# Side-chain swaps in a minibinder against a bacterial hydrogenase maturation protease

Target sequence: MENRLSKIFVVGIGNDYRWDDAAGRIVARRLKTGAPLSTEIFEETGEGTSLLEAWRGAEDVFLIDAVQSGAPPGTVHRIDVSTQPLPASLFRHSTHAFGIAEAVELARVLHQLPPRLIIYGIEGERFDAGVGLSPAVEKAVAEVEARLREEIIKKG

Starting binder sequence: ESLLELLDENDGFAEAIEKLIEEAREFVRAKSRGEESERSVEKFLRAIRRAARNRDAKDTREIFRELLEALRRFLRRFFPEDDVDEFLDDIE

Predicted structure:
Amino acid sequence: MENRLSKIFVVGIGNDYRWDDAAGRIVARRLKTGAPLSTEIFEETGEGTSLLEAWRGAEDVFLIDAVQSGAPPGTVHRIDVSTQPLPASLFRHSTHAFGIAEAVELARVLHQLPPRLIIYGIEGERFDAGVGLSPAVEKAVAEVEARLREEIIKKG
Amino acid sequence: ESLLELLDENDGFAEAIEKLIEEAREFVRAKSRGEESERSVEKFLRAIRRAARNRDAKDTREIFRELLEALRRFLRRFFPEDDVDEFLDDIE
């Protein structure tokens, strides 16, 4: 008989070498300091197959990634994909044809989404080659880190 | 095509999924002009197969129809809408 403790998974998504595309990974790295033992924190590129594997069997999943929706840079979006669709256009900056939106859609259709999957989208400004975050995104990274620490405590 | 009729048979969901994957691979071979579209679609199809192996058979007809729509949307990113629609309408 398998016993499974309830775990919170946090997945920081992005590319450290594409400016604001690093945002999600940077949030994840910051959360690794001081996270409760019940929390597992991963970094991923955003490729759909890896995401499906990363969240397999999880009950609470938080994904953090940069988005481009037309909102001002640094805008923070919180999307509960169990209650609303996830537009693929949010990830138009991505180099993955089978990425987050596609993985979520497939899991939803097959009734294999985690019971709770929250996406924190950070509106990015720069996605060209380079290392660093634009000022608005750097501020948003700190905001998302703080909000996630609160959510994780509430789950504990 | 009668993939939906397979859903009424024992183990029919798994068989319908495998036939769908084979049909999609054939479509991609026939219409593809590039390795990227072939590789991307293959990743999607393998994810379908893997996920389908891990579920119990309930509401399989509705799930299969929704899966066809997800596949349609994904294929339309690489191939002309008319070709994709013709392929998937023939399956249904």
């Amino acid at each position: 008989m398998e016993n499974r403790l309830s775990k919170i998974f946090v997945v920081g998504i992005g590319n450290d070498y594409r400016w604001d595309d690093a945002a999600g990974r940077i949030v994840a790295r910051r959360l690794k300091t001081g996270a409760p033992l019940s929390t597992e924190i991963f970094e991923e590129t955003g490729e759909g197959t890896s995401l499906l594997e990363a969240w397999r069997g999880a009950e609470d999943v938080f994904l953090i990634d940069a988005v481009q929706s037309g909102a001002p840079p640094g805008t923070v979006h919180r999307i509960d994909v169990s209650t609303q669709p996830l537009p693929a256009s949010l990830f138009r900056h991505s180099t993955h044809a089978f990425g987050i939106a596609e993985a979520v859609e497939l899991a939803r259709v097959l009734h294999q989404l985690p019971p709770r999957l929250i996406i924190y989208g950070i509106e990015g400004e720069r996605f060209d080659a380079g290392v660093g975050l634009s000022p608005a995104v750097e501020k948003a990274v700190a905001e998302v880190e703080a909000r996630l620490r609160e959510e994780i405590i509430k789950k504990g | 095509e009668s993939l939906l009729e397979l859903l009424d048979e024992n183990d029919g969901f798994a068989e319908a999924i495998e036939k769908l994957i084979e049909e999609a691979r054939e479509f991609v071979r026939a219409k593809s002009r590039g390795e990227e579209s072939e590789r991307s679609v293959e990743k999607f199809l393998r994810a379908i197969r893997r996920a389908a192996r891990n579920r119990d058979a309930k509401d399989t007809r509705e799930i299969f129809r929704e899966l066809l729509e997800a596949l349609r949307r994904f294929l339309r990113r690489f191939f002309p809408e008319d070709d994709v629609d013709e392929f998937l309408d023939d399956i249904e």

The structures and binding effects described here were all computed, so however believable they seem, they are predictions and not measurements.

## Step 1: F13H

The first swap put histidine in place of the binder's Phe13, a helix 2 residue that only grazed the target's Leu110.

Predicted binding was sharply reduced, and the starting design remained the template, meaning the best design so far and the base for the next swap. The model could not place the variant on the target with confidence. Losing so faint a contact hardly explains that. Phe13 may have helped hold the binder's own helices together, a job less suited to a polar ring.

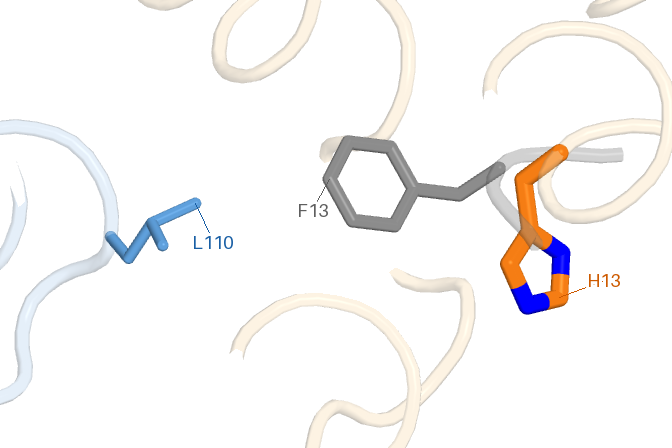
F13H beside the target's Leu110, with the old side chain in gray, the new one in orange and target residues in blue. Here and below, any dashes link polar atoms that lie close in one sampled model; the text follows the consensus of the predictions, so the two can differ.

## Step 2: L67I

Leu67, on the binder's helix 4, rested against the target's Val109. This step exchanged it for its isomer, isoleucine.

By the model, the variant was far less likely to bind, and the template was kept. No reliable bound arrangement emerged. Both residues are hydrophobic and equal in size, so shape was the likely issue: isoleucine branches right next to the backbone, which changes its packing and makes it less comfortable in a helix.

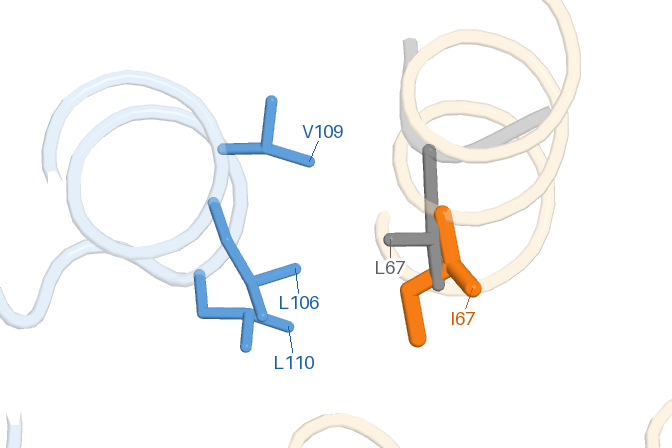
L67I with the target's Leu106, Val109 and Leu110.

## Step 3: R77D

Further along helix 4, the binder's Arg77 formed a salt bridge with the target's Glu102. It also lay against the target's Ala97 and hydrogen-bonded to that residue's backbone. Here it became aspartate.

The swap brought a large drop in predicted binding and was discarded. The model found no convincing way to dock this variant. A short, negative side chain probably gave up the salt bridge and introduced repulsion from Glu102 at the same time.

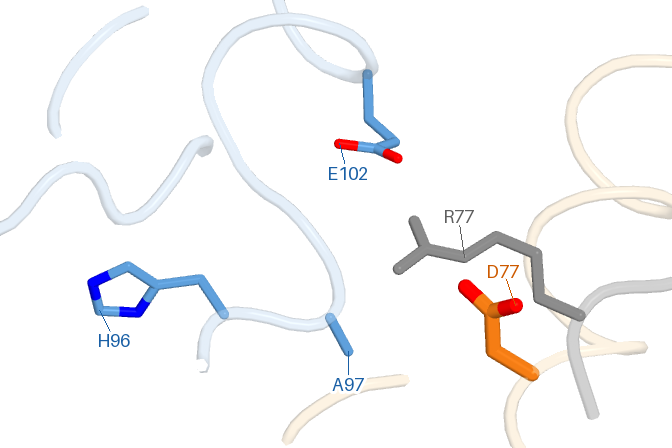
R77D with the target's His96, Ala97 and Glu102.

## Step 4: R77K

The same Arg77, with its salt bridge to the target's Glu102 and its contacts with Ala97, was next changed to lysine.

Predicted binding improved, and R77K became part of the template. Lys77 kept the salt bridge and also packed against Glu102, although the backbone hydrogen bond to Ala97 was gone. Elsewhere, the binder's Phe44 picked up a contact with the target's Leu106. Taken with the aspartate result, this suggested that a positive charge on a long side chain mattered more than the hydrogen bond. The slimmer lysine may also have let the two surfaces settle together better.

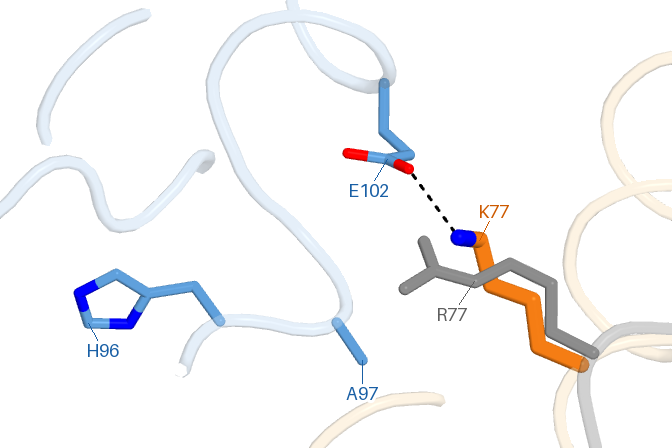
R77K with the target's His96, Ala97 and Glu102.

## Step 5: A51E

Ala51, on the binder's helix 3, touched the target's Leu110 and made a backbone hydrogen bond to its Gln112. Glutamate took its place.

The model rated this design more likely to bind, so the template now carried both R77K and A51E. Glu51 reached across the target's Leu52, Leu110 and Gln112 and formed a salt bridge with its Arg56, while the backbone hydrogen bond disappeared. Nearby, the binder's Arg50 came to lie against Arg56 and its Ala52 against Leu110. The binder's Leu67 left Val109 and now sat on Leu110.

The longer side chain plausibly filled space that alanine had left empty. This swap alone could not separate that effect from the new charge.

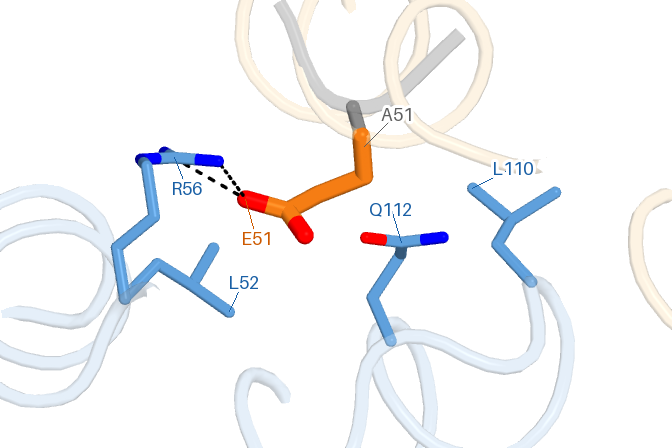
A51E with the target's Leu52, Arg56, Leu110 and Gln112.

## Step 6: N54W

The binder's Asn54, also on helix 3, made only glancing contact with the target's Gln112. It was replaced with tryptophan.

Predicted binding was essentially unchanged, and the swap was not kept. Trp54 merely brushed Gln112 too, though the binder's Arg50 gained some packing against the target's Glu53. At this edge of the interface, a large ring apparently had little to lie against.

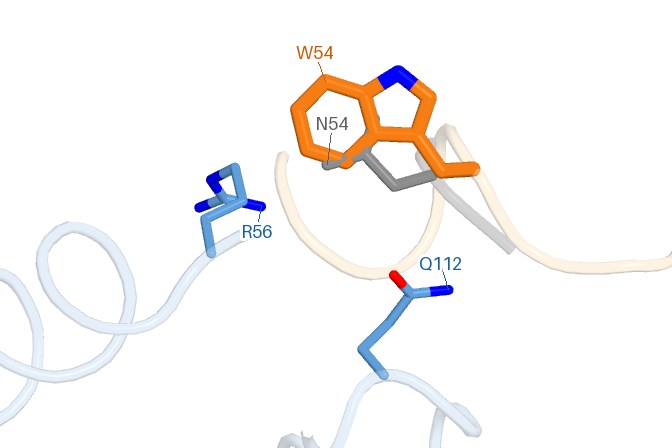
N54W with the target's Arg56 and Gln112.

## Step 7: E51Q

The template's Glu51 packed against the target's Leu52, Leu110 and Gln112 and paired with its Arg56. Glutamine offered nearly the same shape without the charge.

The variant came out about as likely to bind, by the model, so Glu51 stayed. Gln51 preserved the packing but lost the salt bridge. That pointed to side-chain reach, more than charge, as the source of the gain over alanine.

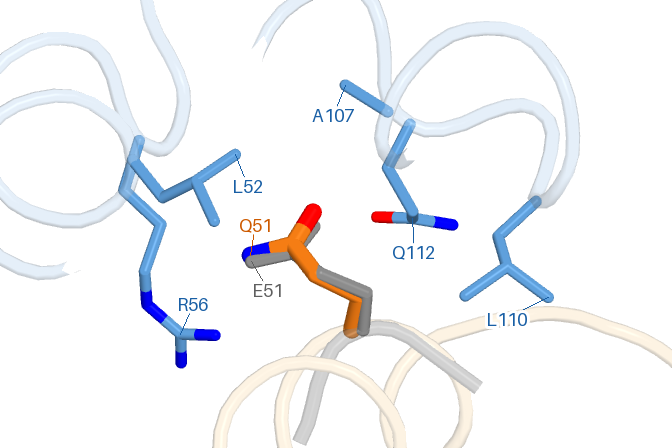
E51Q with the target's Leu52, Arg56, Ala107, Leu110 and Gln112.

## Step 8: L67Y

This step put tyrosine at the binder's position 67, where leucine lay against the target's Leu110.

Predicted binding fell steeply, leaving the template as it was. No trustworthy complex was obtained. The large, hydroxyl-tipped ring may have crowded the target or the binder's own helices. Since isoleucine had also fared badly, the position seemed to depend on leucine's particular shape.

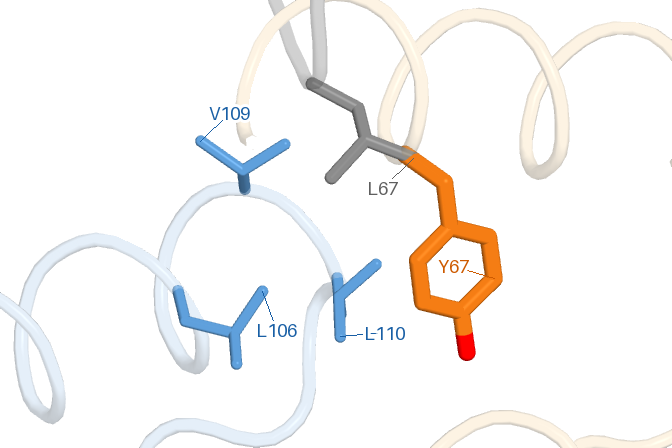
L67Y with the target's Leu106, Val109 and Leu110.

## Step 9: E51L

The binder's Glu51, salt-bridged to the target's Arg56 and resting on Leu52, Leu110 and Gln112, was swapped for the nonpolar leucine.

This made no real difference to predicted binding, and the template kept its glutamate. Leu51 covered the same packing partners and added the target's Leu106. The salt bridge was lost, as were the contacts of the binder's Arg50 with Arg56 and its Ala52 with Leu110. With acidic, neutral polar and hydrophobic residues all performing alike, the simplest reading was that position 51 needed a medium-sized side chain to fill the space.

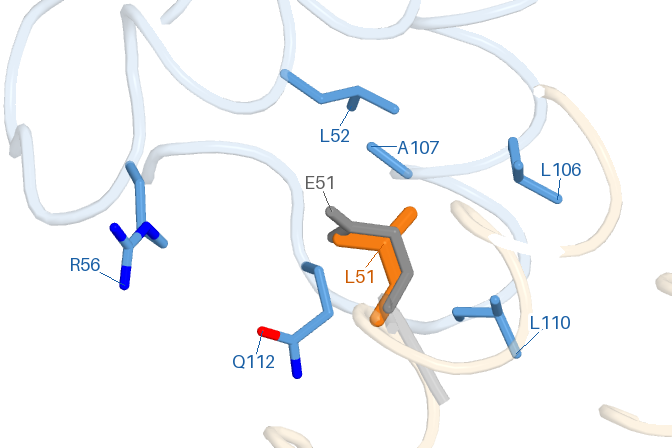
E51L with the target's Leu52, Arg56, Leu106, Ala107, Leu110 and Gln112.

## Step 10: R50Q

On helix 3, the binder's Arg50 formed a salt bridge with the target's Glu53, but it also lay against the target's Arg56, another positive charge. It was changed to glutamine.

The model judged the variant neither more nor less likely to bind, and Arg50 was retained. Gln50 had only a faint contact with Arg56. Removing the charge took away an attraction and a repulsion together, and the two may have roughly canceled.

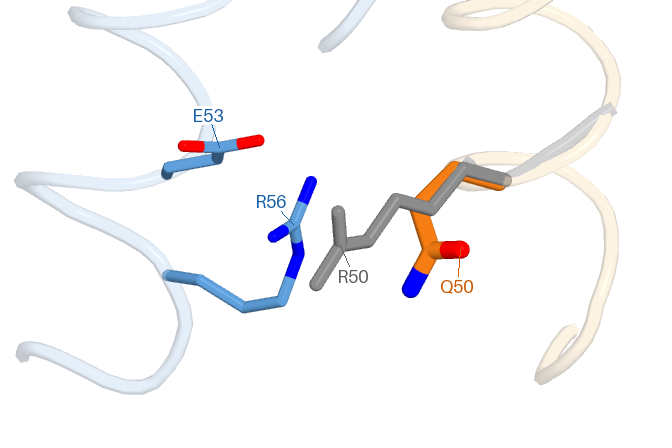
R50Q with the target's Glu53 and Arg56.

## Step 11: A52S

The binder's Ala52, on helix 3 against the target's Leu110, was given a hydroxyl group by a swap to serine.

Predicted binding held about level, so the template did not change. Ser52 touched Leu110 as alanine had. The serine was presumably small enough to fit, but its hydroxyl found no hydrogen-bonding partner on the target.

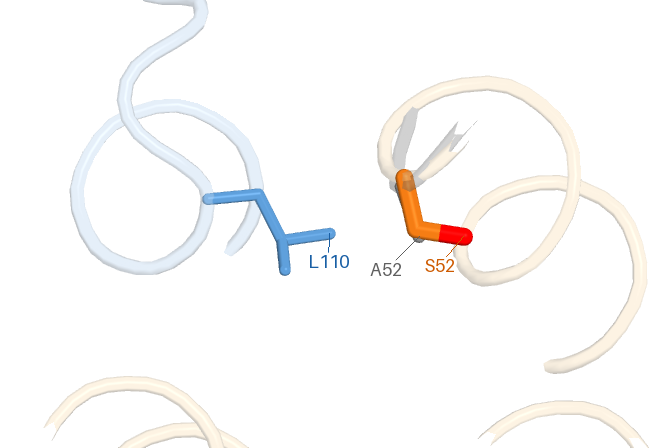
A52S with the target's Leu110.

## Step 12: F44H

Phe44, on the binder's helix 3, packed against the target's Phe98 and Leu106. Histidine was tried in its place.

The result was less likely to bind, by the model, and Phe44 stayed. His44 still reached both residues, but the binder's Leu67 lost its contact with Leu110. Its Lys77 stopped packing against Glu102 and gained a hydrogen bond to the backbone of Ala97. A smaller, more polar ring was probably a poorer match for this hydrophobic patch, even with the same neighbors.

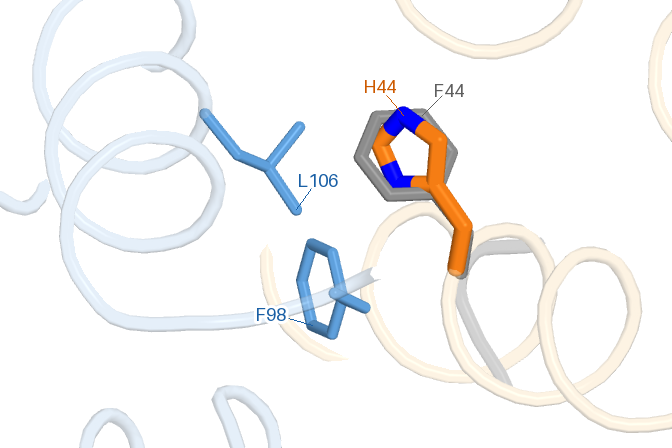
F44H with the target's Phe98 and Leu106.

## Step 13: A57L

Ala57 sat in a binder loop and had no consistent contact with the target. This step lengthened it to leucine.

Predicted binding stayed much the same, and the swap was not carried forward. Leu57 did reach the target's His111, but a peripheral contact between loops may have been too exposed or mobile to add much.

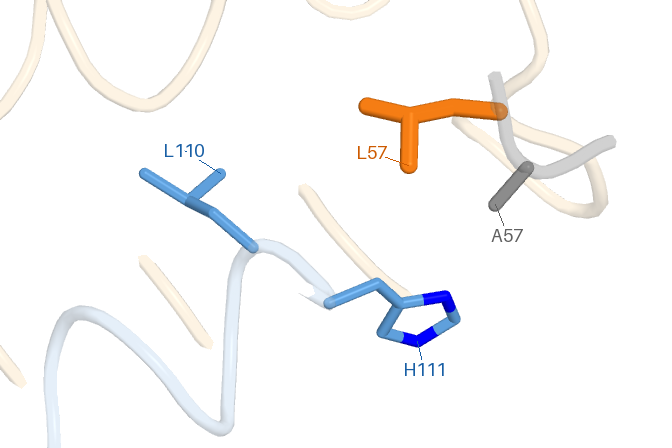
A57L with the target's Leu110 and His111.

## Step 14: E66V

The binder's Glu66, on helix 4, lay against the target's Val109. It was exchanged for valine.

The model found this variant much less likely to bind, and the template stood. Its position on the target could not be predicted with confidence. Although valine against valine sounds attractive, glutamate can pack with its carbon stem while leaving its charge in water. The shorter, branched valine may have lacked that reach or weakened the helix.

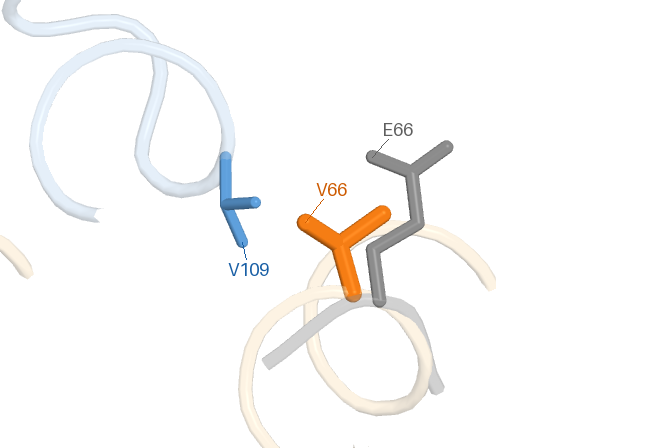
E66V, overlaid on the template's pose, with the target's Val109.

## Step 15: I48Y

Ile48, on the binder's helix 3, packed against the target's Leu106. It was replaced with tyrosine.

Predicted binding was greatly reduced, and the swap was dropped. Tyr48 still touched Leu106, and the binder's Leu67 regained Val109. However, the binder's Phe44 lost Leu106, its Arg50 no longer packed on Arg56, and its Ala52 lost Leu110. The bulky ring likely pushed helix 3 out of its close fit.

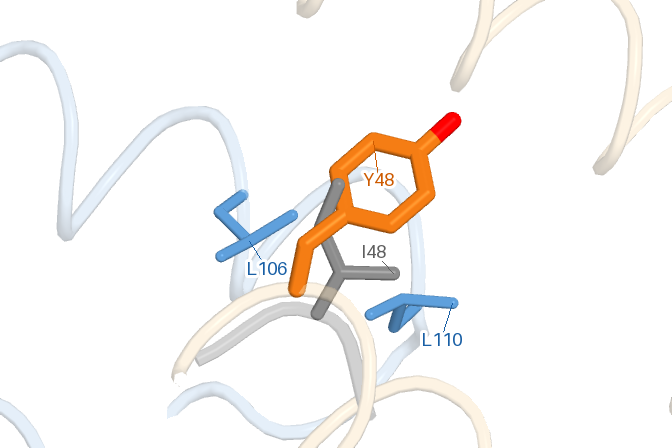
I48Y with the target's Leu106 and Leu110.

## The best design and what this target wants

The best design was the starting binder with R77K and A51E. It had a confidently modeled interface and was far more likely to bind than the start, by the model.

Final binder sequence: ESLLELLDENDGFAEAIEKLIEEAREFVRAKSRGEESERSVEKFLRAIRREARNRDAKDTREIFRELLEALRRFLRKFFPEDDVDEFLDDIE

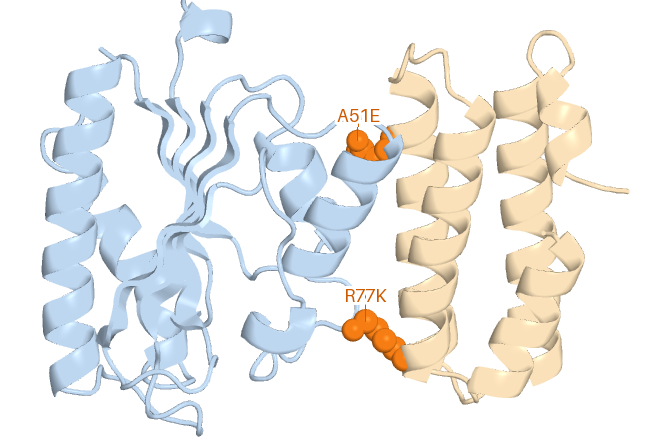
The whole final complex, with the target in pale blue, the binder in pale orange and the side chains that differ from the start as orange spheres.

The predictions favored closely fitted packing of binder helices 3 and 4 over the target's Phe98, Leu106, Val109 and Leu110. That meant a hydrophobic ring at binder position 44, a compact aliphatic residue at 48, leucine at 67 and the long stem of glutamate at 66. Position 51 did best with a medium-sized side chain, charged or not. Position 77 called for a positive charge facing the target's Glu102, with lysine ahead of arginine.

The binder's Ala47, Ile63, Ala70, Phe74 and Phe78 also packed against the target, and its Arg73 paired with the target's Glu105, but none of these was varied. The swaps tried at binder positions 50, 52, 54 and 57 were tolerated without predicted gain.

The changes to avoid, going by the predictions, were tyrosine at 48 or 67, valine at 66, isoleucine at 67, a negative charge at 77, and histidine in place of Phe44 or Phe13, even though Phe13 scarcely met the target.